Fitting a nanobody to a ricin domain from Actinoplanes

A tryptophan, with its broad, flat indole ring, sits between a methionine and a leucine in a loop near the end of our target, a RICIN domain-containing protein from Actinoplanes. The surrounding site is a mix of strands and loops, with hydrophobic, polar and charged side chains.

The target sequence, which may be one domain of the full protein: MQSGKVLDATNCGTANGTTVQQWQSLGNTCQQWRFTSVGANKWTITNVNAGKVLDAVNCGLALGTAVNLWQSLGNTCQQWAVIPAGNGRYELVVENSGMVLDDQDCGTANGTPARLWMWLNNTCQLWSIAS

The starting binder, a 118-residue nanobody: EVQLQASGGGLVQPGGSLRLSCAASGILSSDYNGSWYRQAPGKQREVVATINSKGIIYYQDSVEGRFTISRDMAKNTVYLQMNSLKPEDTAVYFCNALGLSGPMERYWGQGTQVTVSS

The two are predicted to dock like this:
């Protein structure tokens, strides 16, 4: 991603509804994510600290739908396709809507929200995945 | 196998209109988000318009009000109606589909040339 920052659970929250943002790497479990396959290039993405999954808020279909942490419900709003875009970077596409995880307005500051947006073919919608 | 066939490009005078078509096969009309991109010589490919499976539409600022994206579910075709064309709209236009069921993947059609000149 263009900023060198990582996907972060806001304030290391563990509750349903904890927001997700971009933040400088701190090396903690609130910024670590486990990808678990559910088949056919569909994955749940679990925050290591909270044990909760990346979720499209209220299964929203609108541009700008927020992304949060929620308990696993096994639905399409918590399942993501990982699509290679070259150079070790990936699109993350939520199954329910086909929207991509987007760094809002290509922001570079700590606290820039992650949201769902239409695919724009730019680097603000590309994510490096490291183990 | 998913295939996209783009057509409808051509040479047109400024102020004219063209309608691009992207006919899809191997995927159901309800099962993808459709988009149009364009690439002018020496420039990077850029999004022009998107219509998702729910009918939510996005336009690039420079084309909003002049271009209309739509789809015909029975013909499994995504259209781009381009009105009030300008020389800066000259580019190769590509359609794209993001499949929403089974493996979610992006598919590209072949380009169709649009040239706007007097």
């Amino acid at each position: 991603m263009q900023s060198g920052k990582v996907l972060d659970a806001t304030n290391c929250g563990t509750a349903n509804g904890t927001t997700v943002q971009q933040w400088q790497s701190l090396g903690n479990t609130c910024q670590q994510w486990r990808f678990t396959s559910v088949g056919a290039n569909k994955w749940t993405i679990t925050n290591v600290n909270a044990g909760k999954v990346l979720d499209a808020v209220n299964c929203g279909l609108a541009l700008g739908t927020a992304v949060n942490l929620w308990q696993s419900l096994g639905n399409t709003c918590q399942q993501w396709a990982v699509i290679p875009a070259g150079n070790g970077r990936y699109e993350l596409v939520v199954e329910n809507s086909g929207m991509v995880l987007d760094d809002q307005d290509c922001g570079t500051a700590n606290g820039t929200p992650a949201r769902l947006w239409m695919w724009l073919n730019n680097t603000c919608q590309l994510w490096s995945i490291a183990s | 196998e998913v295939q996209l066939q783009a057509s409808g490009g051509g040479l047109v005078q400024p102020g004219g209109s063209l309608r691009l078509s992207c006919a899809a096969s191997g995927i159901l009309s309800s099962d993808y988000n459709g988009s149009w991109y364009r690439q002018a010589p020496g420039k990077q490919r850029e999004v022009v318009a998107t219509i998702n499976s729910k009918g939510i539409i996005y336009y690039q600022d420079s084309v909003e009000g002049r271009f209309t994206i739509s789809r015909d579910m029975a013909k499994n075709t995504v259209y781009l109606q381009m009105n009030s064309l300008k020389p800066e709209d000259t580019a190769v236009y590509f359609c794209n589909a993001l499949g929403l069921s089974g493996p979610m993947e992006r598919y590209w059609g072949q380009g169709t040339q649009v040239t706007v000149s007097s």

Residues are numbered sequentially along each chain, without an antibody numbering scheme. Every structure here is a prediction, and every outcome is computed from those structures rather than measured. Each design adds a mutation to the best sequence so far, the incumbent, and is compared with it. We begin with an incumbent that cannot be placed on the target with confidence.

The first mutation is N33Y, in the binder's CDR1, where the original asparagine has no reliable contacts. It is predicted to be neutral. Tyr33 lies against the target's Ser97 and Gly98 and hydrogen bonds to the Gly98 backbone, but these plausible contacts bring no clear advantage, and the starting sequence stays.

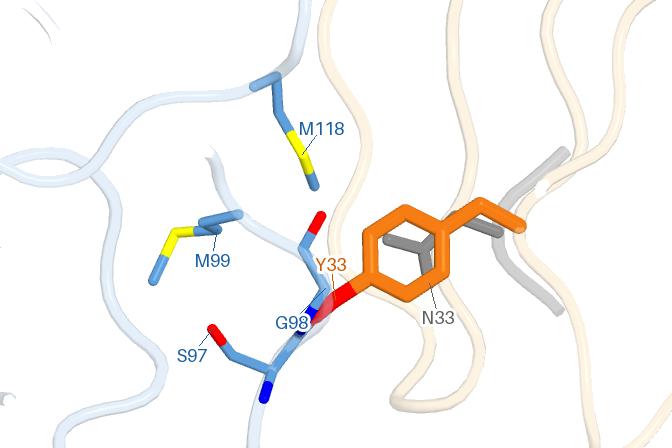
N33Y near target Ser97, Gly98, Met99 and Met118, with the old side chain in gray, the new one in orange and target residues in blue. These views use one predicted model apiece and draw its polar contacts as dashes; the text counts only contacts that most of the models share.

L100D puts a negative charge in CDR3, replacing a leucine with no established partner. Predicted binding is unchanged. The position of the nanobody remains uncertain, so we learn little about what suits this spot.

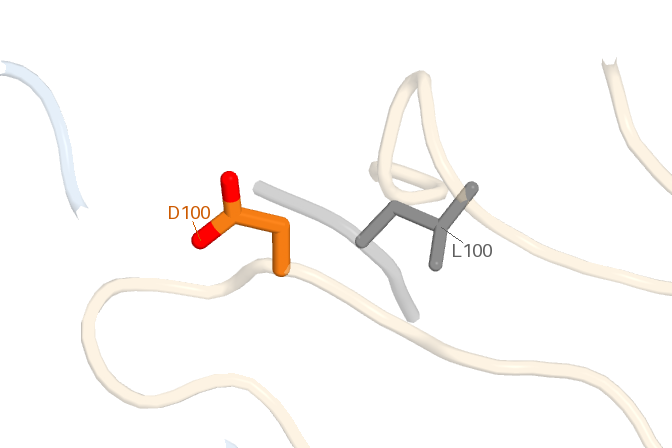
L100D, with the old binder laid onto the new pose and no target residue close enough to draw.

Further along CDR3, G102Y swaps a glycine, also without known contacts, for a large aromatic residue. This design ranks lower. The loop may need glycine's flexibility, but with neither version reliably docked, there are no contacts to support that guess.

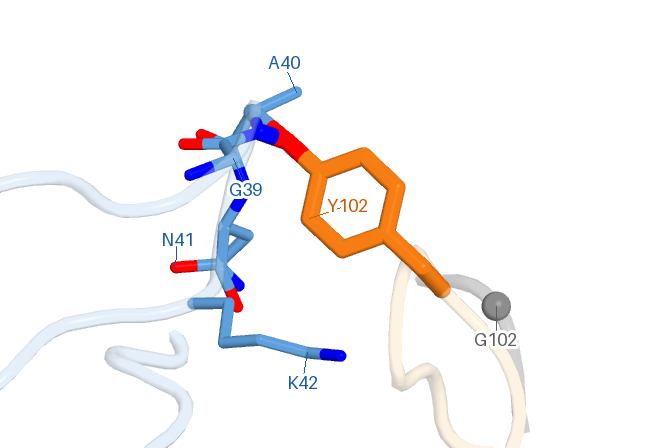
G102Y near target Gly39, Ala40, Asn41 and Lys42.

K54Y moves to CDR2, where Lys54 has no dependable contacts yet. The design ranks about level with the incumbent. The tyrosine rests on the target's Leu61, a reasonable hydrophobic pairing, but the mutation is not carried forward.

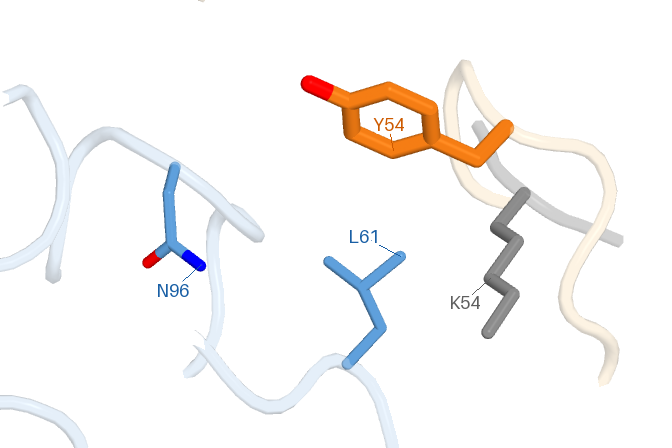
K54Y near target Leu61 and Asn96.

M104G removes a long CDR3 side chain whose place on the target is likewise undefined. Predicted binding is improved, and this design becomes the incumbent. Gly104 only grazes the target's Asn41, Val82, Ile83 and Pro84, yet the nanobody now has a credible pose. Losing the methionine probably removes an obstruction or lets the loop bend, allowing other residues to reach their partners.

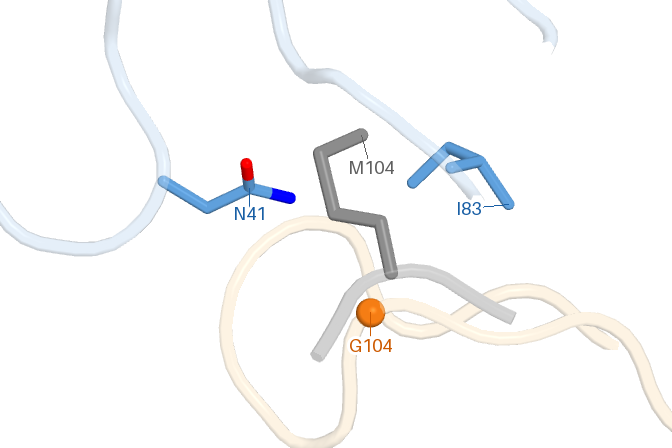
M104G near target Asn41 and Ile83, with the old binder laid onto the new pose.

In this pose, Arg106 of CDR3 lies against the target's Glu91 and Trp119 and forms a salt bridge with the glutamate. R106L replaces it with leucine. The mutation is predicted to be strongly deleterious, and the model can no longer settle on a placement. Leucine could offer the tryptophan a hydrophobic surface, but it is shorter and has no way to pair with Glu91, which likely matters.

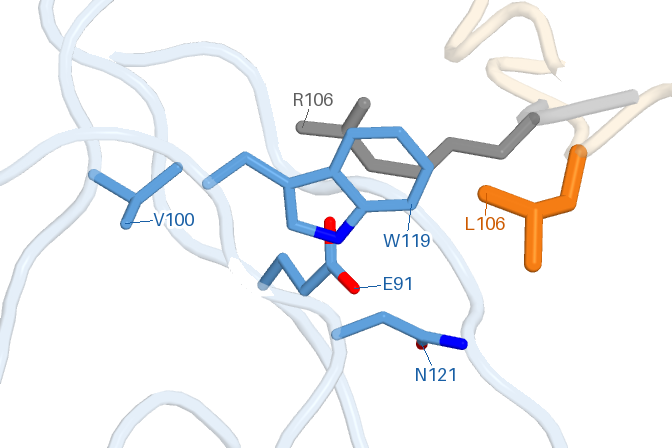
R106L near target Glu91, Val100, Trp119 and Asn121.

Y58Q alters a CDR2 tyrosine that hydrogen bonds to the backbone of the target's Leu61 and covers Leu63, Met99 and Met118. The design ranks higher and takes over as incumbent. Gln58 keeps the packing, though the hydrogen bond is absent from this model.

The rest of the interface shifts too. The binder's Asn52 gains a hydrogen bond to the backbone of target Asn96 and packs against Ser97, while Leu98 takes over from Leu100 on target Val93. Lys54 leaves target Asn96, and Leu100 loses its backbone hydrogen bond to target Asn41. The slimmer glutamine may let the nanobody seat itself better.

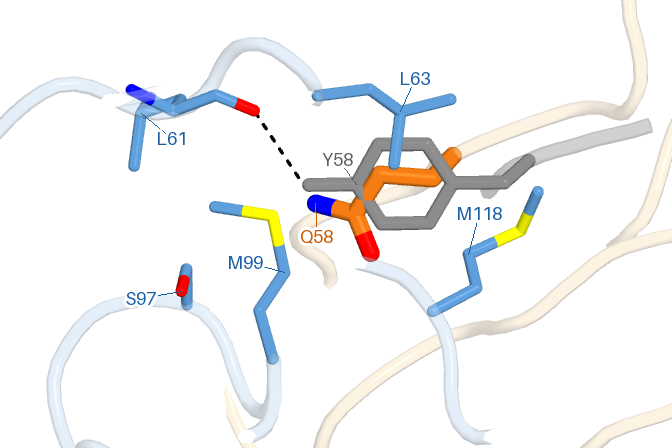
Y58Q near target Leu61, Leu63, Ser97, Met99 and Met118.

R106K returns to the arginine that touches the target's Glu91 and Trp119, this time keeping the positive charge. Predicted binding is sharply reduced, and the pose again becomes unreliable. Taken with the leucine result, this suggests that charge alone is insufficient. Arginine's long reach and flat guanidinium group probably let it engage a carboxylate and an indole ring together, in a way lysine cannot copy.

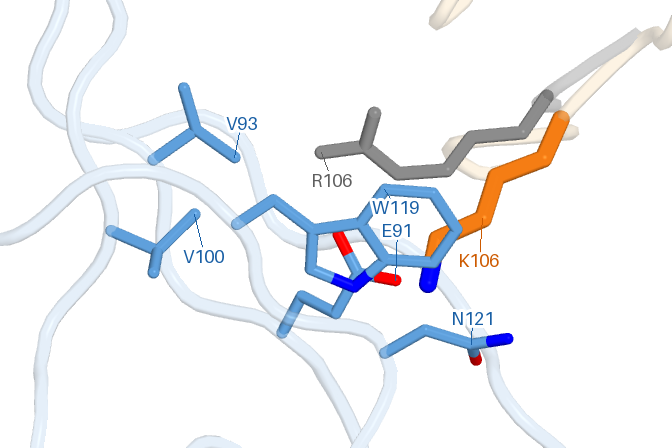
R106K near target Glu91, Val93, Val100, Trp119 and Asn121, with the variant laid onto the earlier design's pose.

The binder's Leu100 now just brushes the target's Ala40, Asn41 and Ala81, and L100Y gives it more bulk. The predicted effect is neutral. Tyr100 makes firmer contact with Ala81, but an alanine offers little surface to bury, which may be why nothing is gained. Leucine stays.

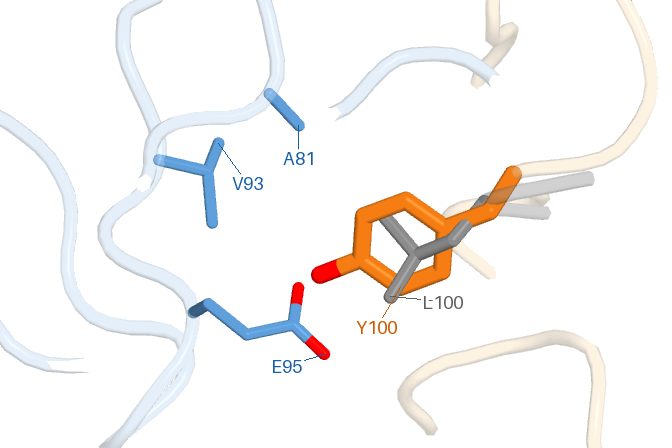
L100Y near target Ala81, Val93 and Glu95.

Q58N shortens by one carbon the glutamine resting on the target's Leu63, Met99 and Met118. The design ranks below the incumbent. Asn58 still reaches Leu63 and Met118 but loses Met99. Of the side chains tried here, tyrosine seems bulkier than is ideal and asparagine too short to span the patch.

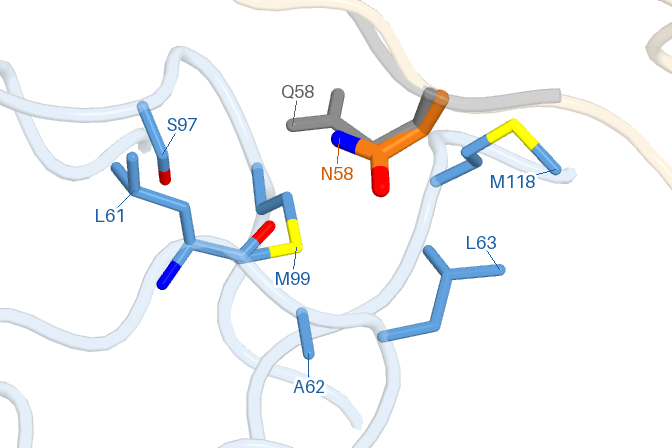
Q58N near target Leu61, Ala62, Leu63, Ser97, Met99 and Met118.

N33Y comes up again, now in a binder whose Asn33 lightly touches the target's Val93 and Gly98. This time the design ranks far lower, with no trustworthy pose. The mutation was neutral in the starting sequence, so its effect depends on the background. With the nanobody seated against the target, there may be no room left for a ring at this position.

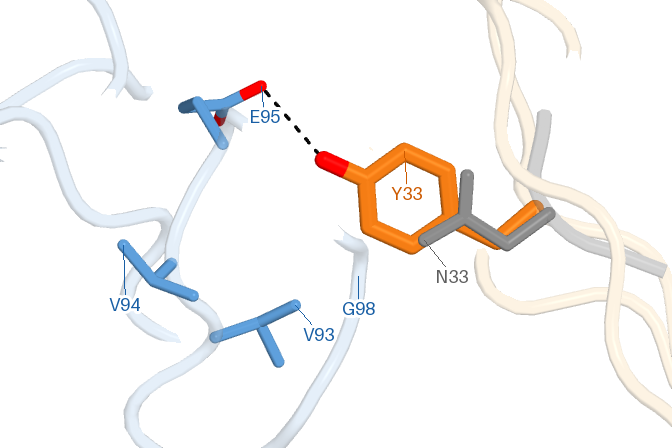
N33Y near target Val93, Val94, Glu95 and Gly98.

N52S trims a CDR2 asparagine that hydrogen bonds to the backbone of the target's Asn96 and Ser97 and also packs against Ser97. It is predicted to be beneficial and joins the incumbent. Ser52 gives up those bonds and only skims Ser97 and Gly98, but the nearby Lys54 gains a salt bridge to the target's Glu95. The smaller residue may let CDR2 shift toward the glutamate, a reminder to look at the neighbors when judging a mutation.

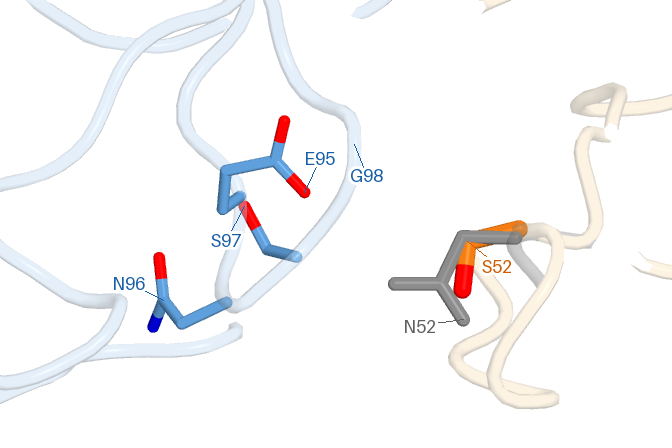
N52S near target Glu95, Asn96, Ser97 and Gly98.

In CDR3, Leu98 sits on Ile83 and Val93, both on strands of the target. L98F keeps it hydrophobic but enlarges it. Predicted binding is reduced. Phe98 touches the same residues and the binder's Leu100 picks up contact with target Glu95, but Lys54 loses its salt bridge and Gln58 loses target Met99. The rigid ring may prop the nanobody up enough to disturb CDR2.

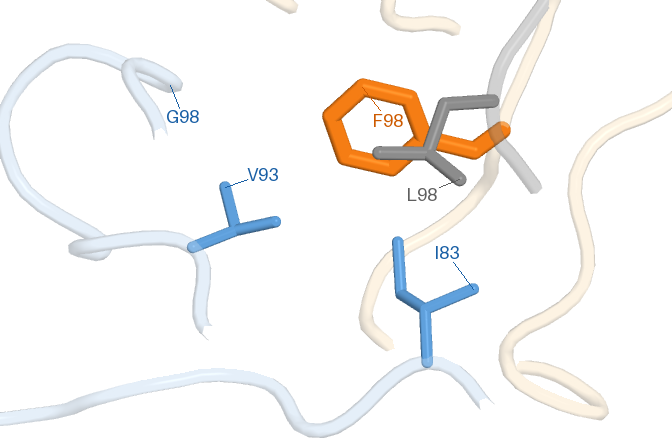
L98F near target Ile83, Val93 and Gly98.

I56V takes a methyl group from the CDR2 isoleucine that lies against the target's Leu61 and Ser97. The ranking is essentially unchanged. Valine keeps both partners, and a backbone hydrogen bond appears between the binder's Gly102 and the target's Asn41. Either branched side chain seems adequate, and the incumbent keeps isoleucine.

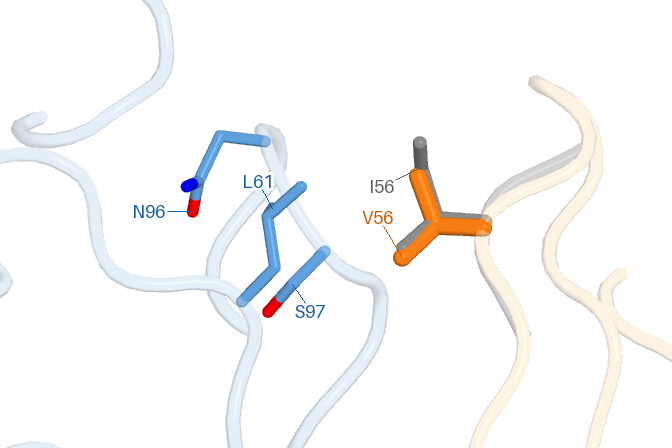
I56V near target Leu61, Asn96 and Ser97.

K54L replaces the lysine that pairs with the target's Glu95. The mutation is predicted to be deleterious. Leu54 makes only glancing contact with Glu95 and Asn96, and the lost salt bridge is the likely cost. Tyrosine was tolerated here earlier, but in a background where the lysine had no established partner to lose.

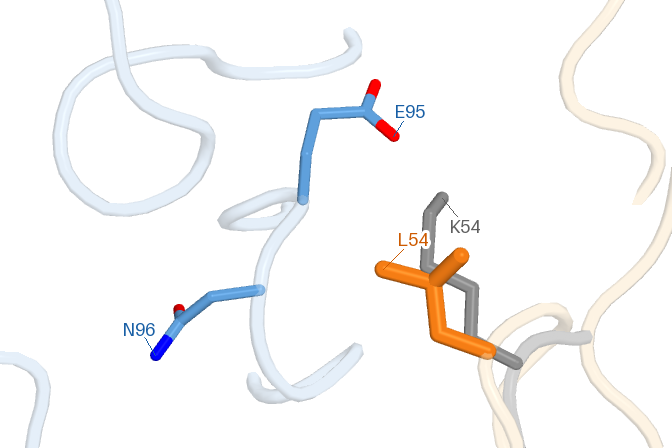
K54L near target Glu95 and Asn96.

Next door, the binder's Ser53 has no consistent contact with the target, and S53R gives it a long, positively charged side chain. Predicted binding is improved, making this the new incumbent. Arg53 takes over the salt bridge to Glu95, while Lys54 now packs against that glutamate. The arginine also comes close to the target's Lys42, a like charge, but engaging Glu95 from both positions apparently outweighs any repulsion. The hydrogen bond from the binder's Gly102 to target Asn41 appears here too, though it brought no clear gain with I56V.

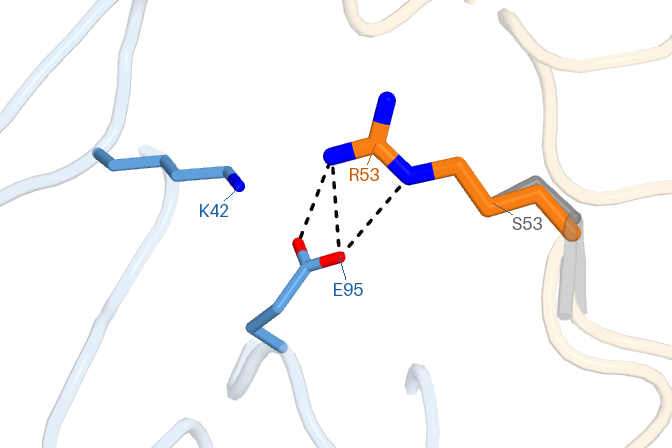
S53R near target Lys42 and Glu95.

That design is the best overall, carrying M104G, Y58Q, N52S and S53R. It ranks far above the starting nanobody, although its predicted interface is only moderately confident.

Its sequence is: EVQLQASGGGLVQPGGSLRLSCAASGILSSDYNGSWYRQAPGKQREVVATISRKGIIQYQDSVEGRFTISRDMAKNTVYLQMNSLKPEDTAVYFCNALGLSGPGERYWGQGTQVTVSS

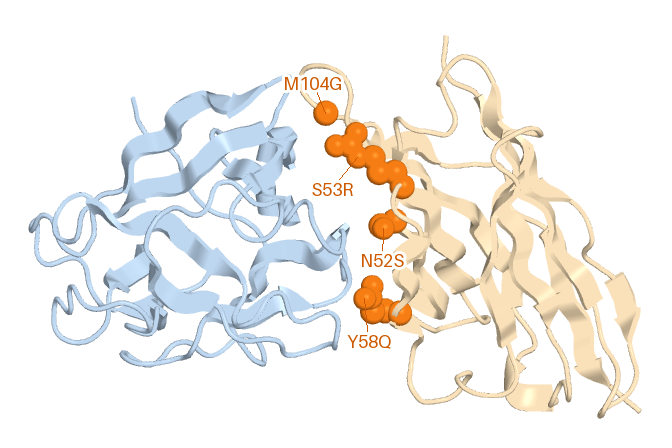
The final complex, with the target in pale blue, the binder in pale orange and the side chains that differ from the start as orange spheres.

So what does this target want? The predictions most strongly favor an arginine at binder position 106, pairing with the target's Glu91 and lying against Trp119. The nanobody's framework surrounds the same loop, though these positions were never varied: Tyr37 and Trp108 pack on Trp119, Tyr37 hydrogen bonds to its backbone, and Val47 joins Thr50 of CDR2 against Met118.

In CDR2, the predictions favor positive side chains at 53 and 54 facing the target's Glu95, a small residue at 52, and isoleucine or valine at 56 against Leu61 and Ser97. Glutamine suits position 58, where it spans Leu63, Met99 and Met118 and, in the final model, hydrogen bonds to the Leu61 backbone. In CDR3, they favor leucine at 98 over the target's Ile83 and Val93, and glycine at 104, beside the Gly102 and Pro103 backbone that bonds to Asn41.

The changes predicted to hurt are replacing Arg106, even with lysine, swapping the charge at 54 for leucine, shortening Gln58, and adding aromatic bulk at 98, at 102 in the starting sequence, or at 33 once the binder is seated. On this surface, the models tend to reward compact side chains where the fit looks close, and long, positive ones where a glutamate is within reach.